Client: How does a nanobody grip a site that mixes greasy side chains, flexible lysines and a strand's polar backbone?

The target is bacterial large ribosomal subunit protein uL18: MTNNNEKLLRRKNRVRSKISGTNNRPRLSVFRSNTRLEVQLINDETSKTLLALTDDKSIKKTKTEKATDLGKIFAEKSIKAGYKSIVFDRRGNKYHGRIKAFADSARSSGLIF

The starting nanobody, numbered sequentially, is: QVQLQESGGGSVQAGGSLKLSCAASGRTSSLHTMGWFRQAPGQDREFVATILRNGKTNYADSVKGRFTISRDNAKNTGYLQMNSLKPEDTAVYYCAADKYSIIAEGLIYDYWGQGTQVTVSS

Computed backbone of the complex, before any changes:
């Protein structure tokens, strides 16, 4: 098993990359399912969910288009709620596809991260 | 494209009860979240309660155990049963709604009613 150190390092990096949010800069957590994205804004100091949205299943768009729409809406609602600066938590998802579409759209709509 | 109309407000003595209604009209099949907010004179509008389409609820700490939010999806109507009313509950009560599933206490909802007055006298 010539790659045991690489596997251990990957596990160590996952643990080390755990992200925590505060009231001033809450954690934006993204959960991806087969059918939709679910996104939450969390204050880890109080364990309180400040904002949670999911995409609209009735919209006849691709998953990537829905992710882009959700990014815009989430950013707008987050800013209205007073949360412009956040810490992005991909929850182990790679930064591409629907996750990237969501994040790029949220940034373009004014969310800072 | 969605209109909200509150009803059921009025005056009541402390300890009494009122039930508010919020009738939604227009494109109501897209509504996921319904909620209630209130605003006392000289105060900011504050969160009271929300209910999702699946019945999940959330309440402000100040009303837990006294107020119950419910909805009738077939009638596109939300309700707020207010029991054990206190003078501090005196406010204009606003219905709010959104097509997104929202668990938020901020003023981020897309649709709002015009408000109904609730007055609780000591």
């Amino acid at each position: 098993m010539t790659n045991n150190n690489e596997k251990l390092l990957r596990r160590k990096n996952r643990v080390r990359s755990k992200i925590s949010g505060t009231n001033n800069r809450p954690r934006l957590s993204v959960f991806r399912s087969n059918t939709r994205l679910e996104v939450q804004l969390i204050n880890d100091e109080t364990s309180k969910t400040l904002l949670a949205l999911t995409d609209d299943k009735s919209i006849k768009k691709t998953k990537t288009e829905k992710a882009t729409d959700l990014g815009k809406i989430f950013a707008e609602k987050s800013i209205k709620a007073g949360y412009k600066s956040i810490v992005f938590d991909r929850r182990g998802n790679k930064y591409h596809g629907r996750i990237k579409a969501f994040a790029d759209s949220a940034r373009s709509s004014g969310l800072i991260f | 494209q969605v209109q909200l109309q509150e009803s059921g407000g009025g005056s009541v003595q402390a300890g009494g009860s009122l039930k508010l209604s919020c009738a939604a009209s227009g494109r109501t099949s897209s509504l996921h979240t319904m909620g209630w907010f209130r605003q006392a004179p000289g105060q900011d509008r504050e969160f009271v309660a929300t209910i999702l389409r699946n019945g999940k609820t959330n309440y402000a700490d100040s009303v837990k155990g006294r107020f119950t939010i419910s909805r009738d999806n077939a009638k596109n109507t939300g309700y707020l049963q207010m029991n054990s009313l206190k003078p501090e509950d005196t406010a204009v009560y606003y219905c709010a709604a959104d097509k997104y599933s929202i668990i938020a206490e901020g003023l981020i909802y897309d649709y709002w009613g015009q408000g109904t007055q609730v007055t609780v006298s000591s």

Consultant: It must cover the hydrocarbon while satisfying the polar groups, and it begins by using its CDR3 loop. None of these binders has been made or assayed, so structures and outcomes are all predictions. Each step mutates the parent, the best design so far.

Client: What do E105R and I108M do?

Consultant: Binder Glu105 grazes target Lys48, while Ile108 lies against target Lys77, Lys80 and Ala81, with a backbone hydrogen bond to Lys77. Predicted affinity falls. No reliable pose emerges to show why.

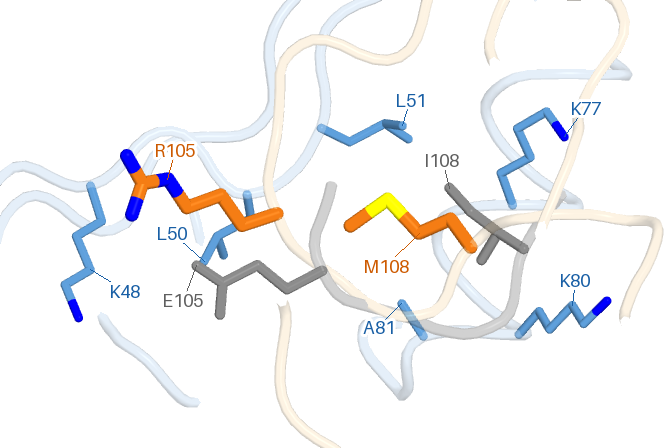
E105R and I108M near target Lys48 and Lys77, with old side chains gray, new ones orange and target residues blue. These views use one predicted model apiece and draw its polar contacts as dashes; some don't hold up in repeat predictions, and the text doesn't count them.

Client: And A104G with Y109A?

Consultant: Ala104 rests on target Leu51, and binder Tyr109 has no lasting contact. The modelled interface deteriorates. Gly104 only brushes target Thr49 and Leu50, so the missing methyl may matter.

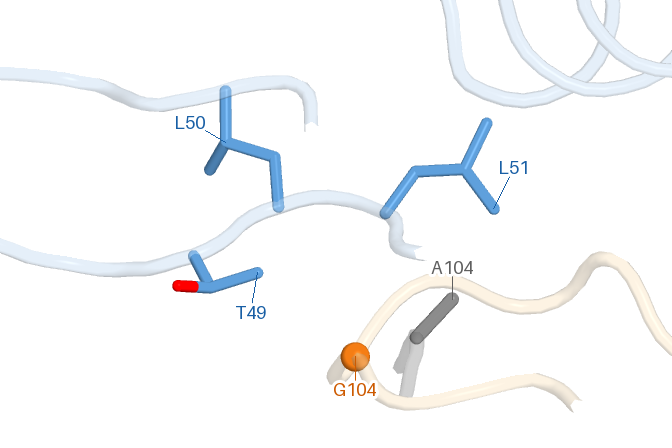
A104G beside target Thr49, Leu50 and Leu51.

Client: What about E105I and I108L?

Consultant: These again replace the residues by target Lys48 and Lys77. The predicted effect is negative. Without a dependable pose, the cause stays open.

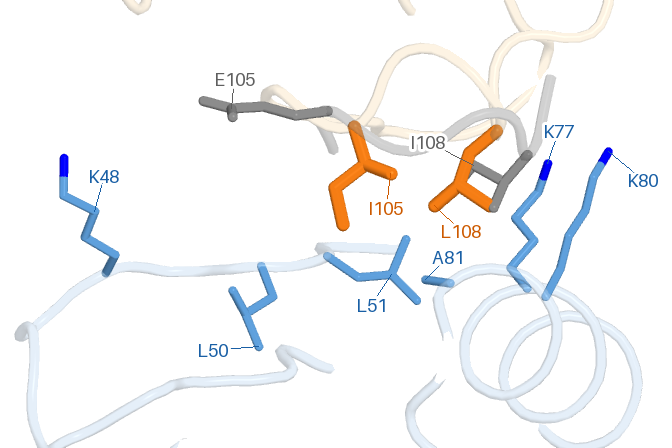
E105I and I108L near target Lys48, Lys77 and Ala81.

Client: How do Y100F and I102Y fare?

Consultant: Tyr100 touches target Leu70 and Ile73, and Ile102 touches target Leu53 and Lys77. The variant is a poorer predicted binder. Phe100 trades target Leu70 for Lys77 and Tyr102 adds target Leu51, but binder Ile103 leaves target Ala52. The added ring may displace the loop.

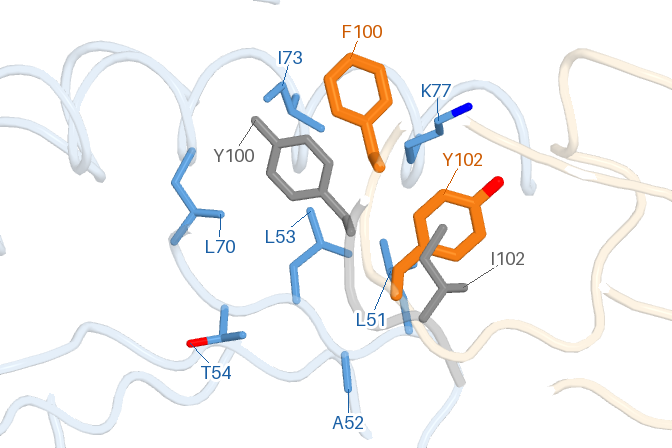
Y100F and I102Y among target Leu53, Ile73 and Lys77.

Client: What follows from D98G and Y100N?

Consultant: Asp98 forms a salt bridge with target Lys77, while Tyr100 covers target Leu70 and Ile73. Predicted affinity falls sharply. No pose is convincing, plausibly because a charge pair and a hydrophobic contact vanish together.

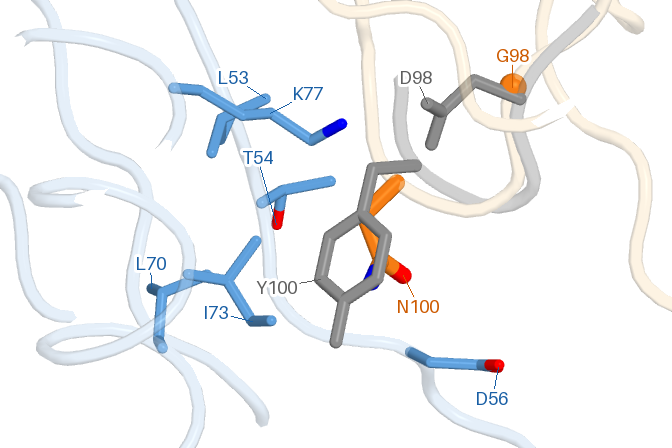
D98G and Y100N laid onto the parent's pose, near target Leu70, Ile73 and Lys77.

Client: And I102M with I103K?

Consultant: Ile102 meets target Leu53 and Lys77, and Ile103 meets target Ala52. Predicted binding is essentially unchanged, so the parent stays. Met102 keeps both partners, and Lys103 makes a backbone hydrogen bond with Ala52, which needs no particular side chain. Binder His32 gains a hydrogen bond to target Asp56 while Tyr100 loses target Leu70, perhaps an even trade.

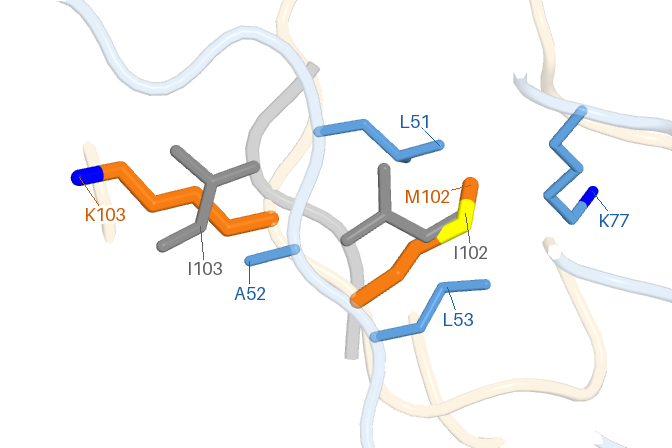
I102M and I103K by target Ala52, Leu53 and Lys77.

Client: What about I102Y and I108Y?

Consultant: Both isoleucines press against target Lys77. By the model, the variant is far less likely to bind. It finds no trustworthy placement, and two rings may be too bulky here.

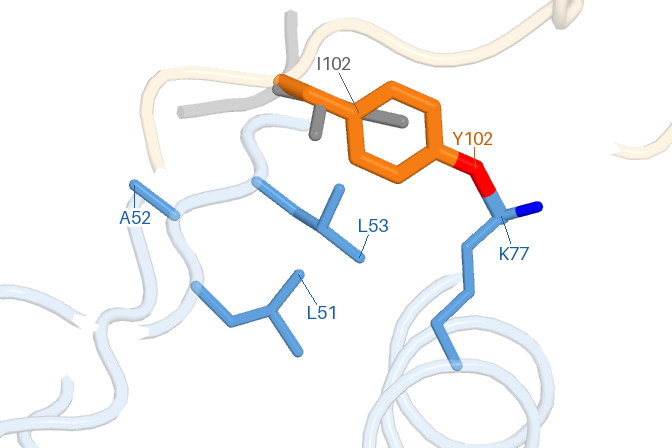
I102Y near target Leu53 and Lys77.

Client: Suppose I108Y comes with D98Q?

Consultant: Binder Asp98 pairs with the charge of target Lys77, and Ile108 lies against that lysine. The predicted effect is strongly negative. The pose is uncertain, but neutral glutamine cannot preserve a salt bridge.

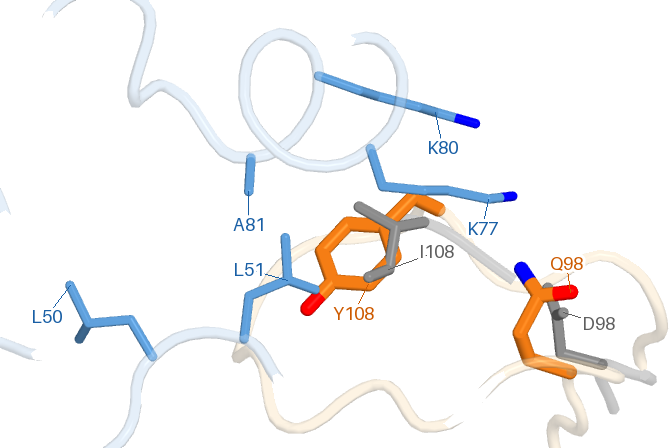
D98Q and I108Y around target Lys77, Lys80 and Ala81.

Client: And D98G with I102V?

Consultant: Both original residues engage target Lys77, and Ile102 also touches target Leu53. This is a much poorer predicted binder. No clear pose appears. Every step removing Asp98 fares very badly, which implicates its charge, though none isolates it.

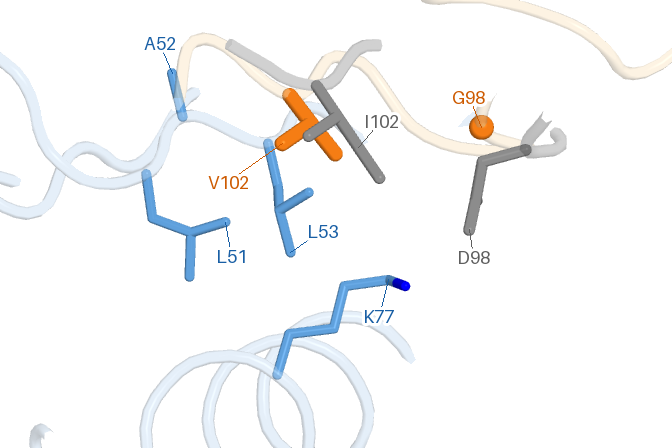
D98G and I102V near target Leu53 and Lys77.

Client: What happens with Y100I and A104I?

Consultant: Tyr100 sits on the target helix at Leu70 and Ile73, and Ala104 on the target strand at Leu51. The modelled interface deteriorates. The pose shifts, bringing Ile100 to target Leu53 and Lys77, and Ile104 to target Leu50 and Ala81. New strand contacts form, but apparently do not repay Ile102 leaving target Lys77 and Ile103 leaving target Ala52.

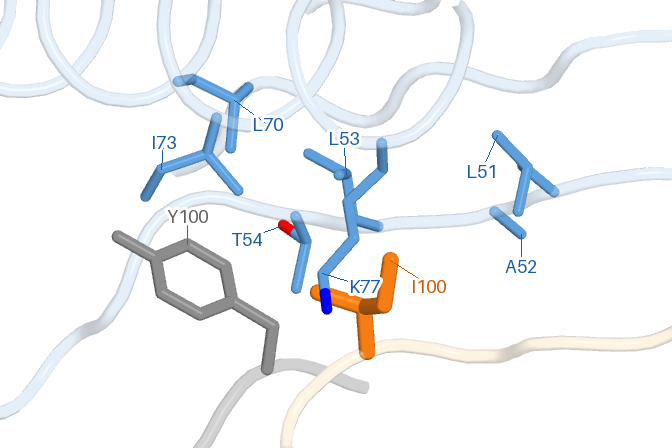
Y100I with target Leu53, Leu70, Ile73 and Lys77.

Client: How about I102H and A104M?

Consultant: Between them, Ile102 and Ala104 cover target Leu51, Leu53 and Lys77. Predicted affinity falls. No pose is secure, though polar histidine may suit this greasy patch poorly.

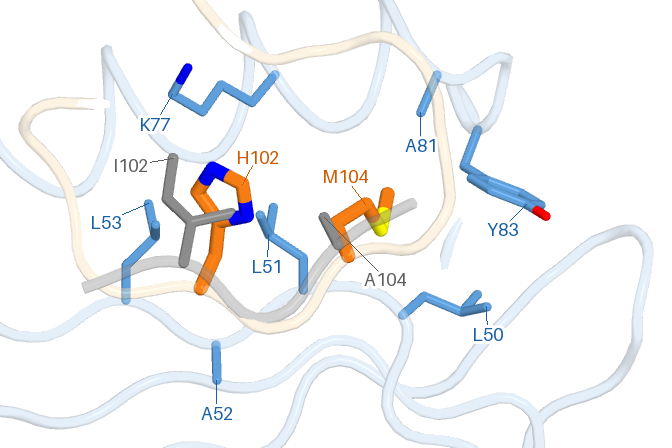
I102H and A104M beside target Leu51, Leu53 and Lys77.

Client: What do S30R and I108V do?

Consultant: Ser30, in CDR1, has no stable contact, while Ile108 touches target Lys77, Lys80 and Ala81. Predicted affinity rises, and this becomes the parent. Val108 keeps the backbone bond and its packing, except against Lys80, and binder Arg30 finds no steady partner. The contacts do not explain the gain.

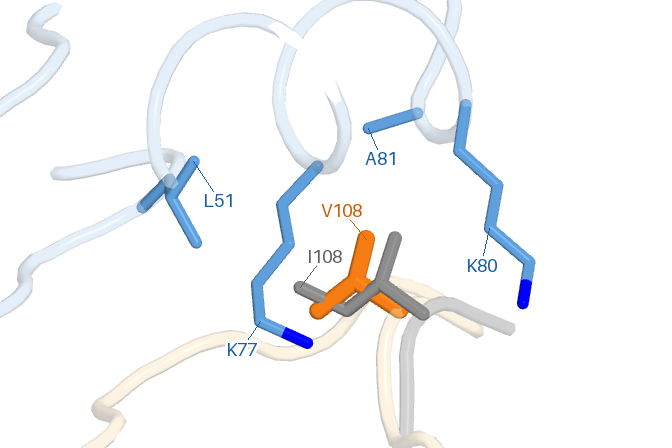
I108V against target Lys77, Lys80 and Ala81.

Client: And I103T with A104Y?

Consultant: In this parent, Ile103 both touches target Ala52 and bonds to its backbone, while Ala104 meets target Leu51. The predicted effect is negative. Thr103 retains only the bond, and Tyr104 spreads over target Leu50, Leu51 and Ala81. Lost packing or excess bulk could be responsible.

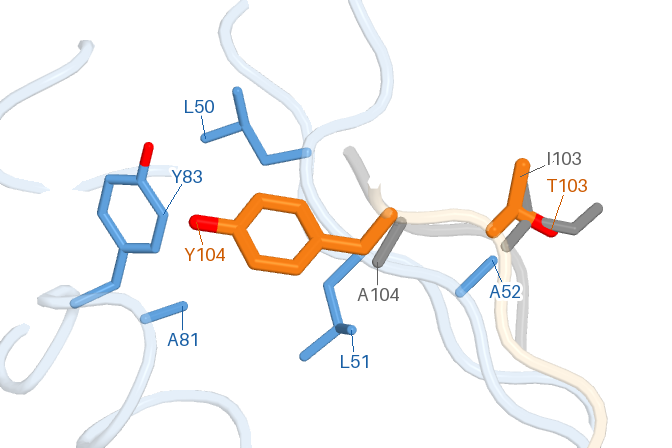
I103T and A104Y near target Leu51, Ala52 and Ala81.

Client: What about I102L and I103Y?

Consultant: The two isoleucines contact target Leu53, Lys77 and Ala52. The modelled interface improves, and both mutations carry forward. Leu102 keeps Leu53 and Lys77, while Tyr103 keeps the backbone bond and reaches target Thr49. Binder Val108 also picks up target Lys80. Broader packing with the strand pairing intact may explain it.

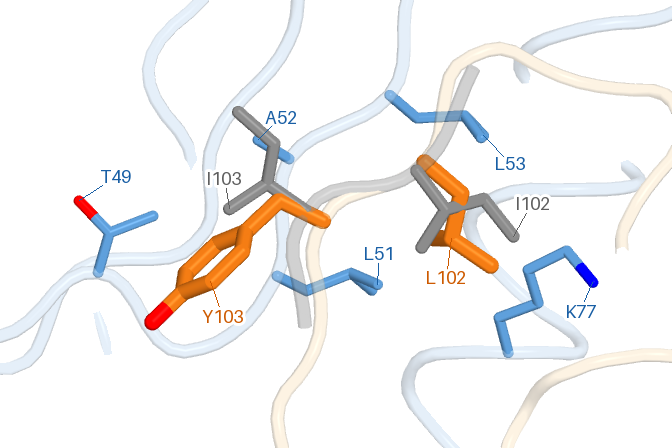
I102L and I103Y along target Thr49, Ala52 and Leu53.

Client: How do S101V and G106A fare?

Consultant: Ser101 shares a backbone hydrogen bond with target Thr54, and binder Gly106 has no regular partner. The result is a better predicted binder and the new parent. Val101 leans on target Lys77 and Ala106 on target Ala81, so added hydrophobic cover probably helps. Binder Tyr100 takes over the Thr54 bond and releases target Leu70. In CDR1, Arg30 meets target Ser58, and His32 moves from target Asp56 to Thr54.

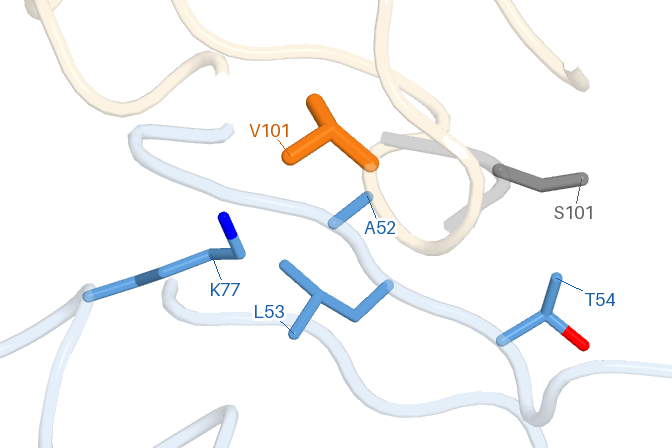
S101V near target Thr54 and Lys77.

Client: And Y100E with L102V?

Consultant: Tyr100 now contacts target Leu53, Asp55, Asp56 and Ile73, and Leu102 contacts target Glu38, Ala52, Leu53 and Thr54. Both also bond to the strand's backbone. Predicted affinity falls steeply. No credible pose remains, but glutamate may be repelled by the aspartates, and both replacements offer less packing surface.

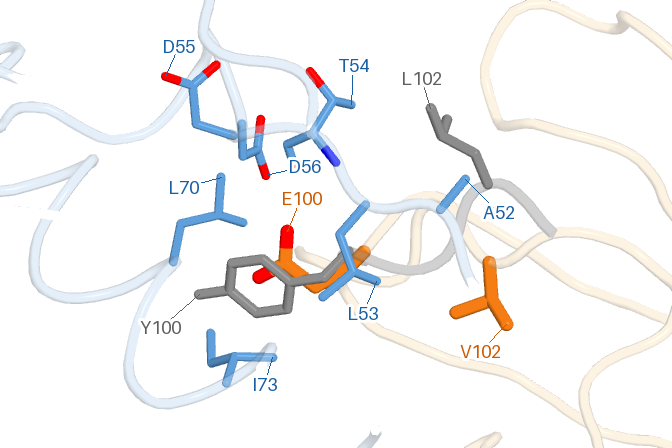
Y100E and L102V by target Leu53, Asp55 and Asp56.

Client: Which design is best overall?

Consultant: The one carrying S30R, S101V, I102L, I103Y, G106A and I108V is a far better predicted binder than the start, with a confidently modelled interface.

Its sequence is: QVQLQESGGGSVQAGGSLKLSCAASGRTSRLHTMGWFRQAPGQDREFVATILRNGKTNYADSVKGRFTISRDNAKNTGYLQMNSLKPEDTAVYYCAADKYVLYAEALVYDYWGQGTQVTVSS

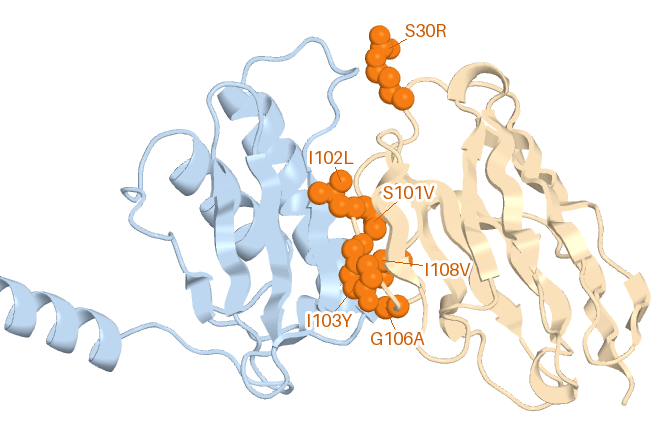
The final complex, with the target pale blue, the binder pale orange and mutated side chains as orange spheres.

Client: So what does this target want?

Consultant: The predictions favor surrounding target Lys77, with binder Asp98 and Asp110 meeting its charge and Val101 and Val108 packing against it. They also favor backbone pairing with target Ala52 and Thr54, supported on the binder by tyrosine at 100, a leucine-like side chain at 102 and tyrosine at the more tolerant 103. Alanine suits binder positions 104 and 106.

The predictions argue against removing Asp98 or Tyr100, putting rings or valine at 102, resizing Ala104, or replacing the β-branched residue at 108 with leucine, methionine or tyrosine. Because the mutations all come in pairs, each single-position preference remains an inference.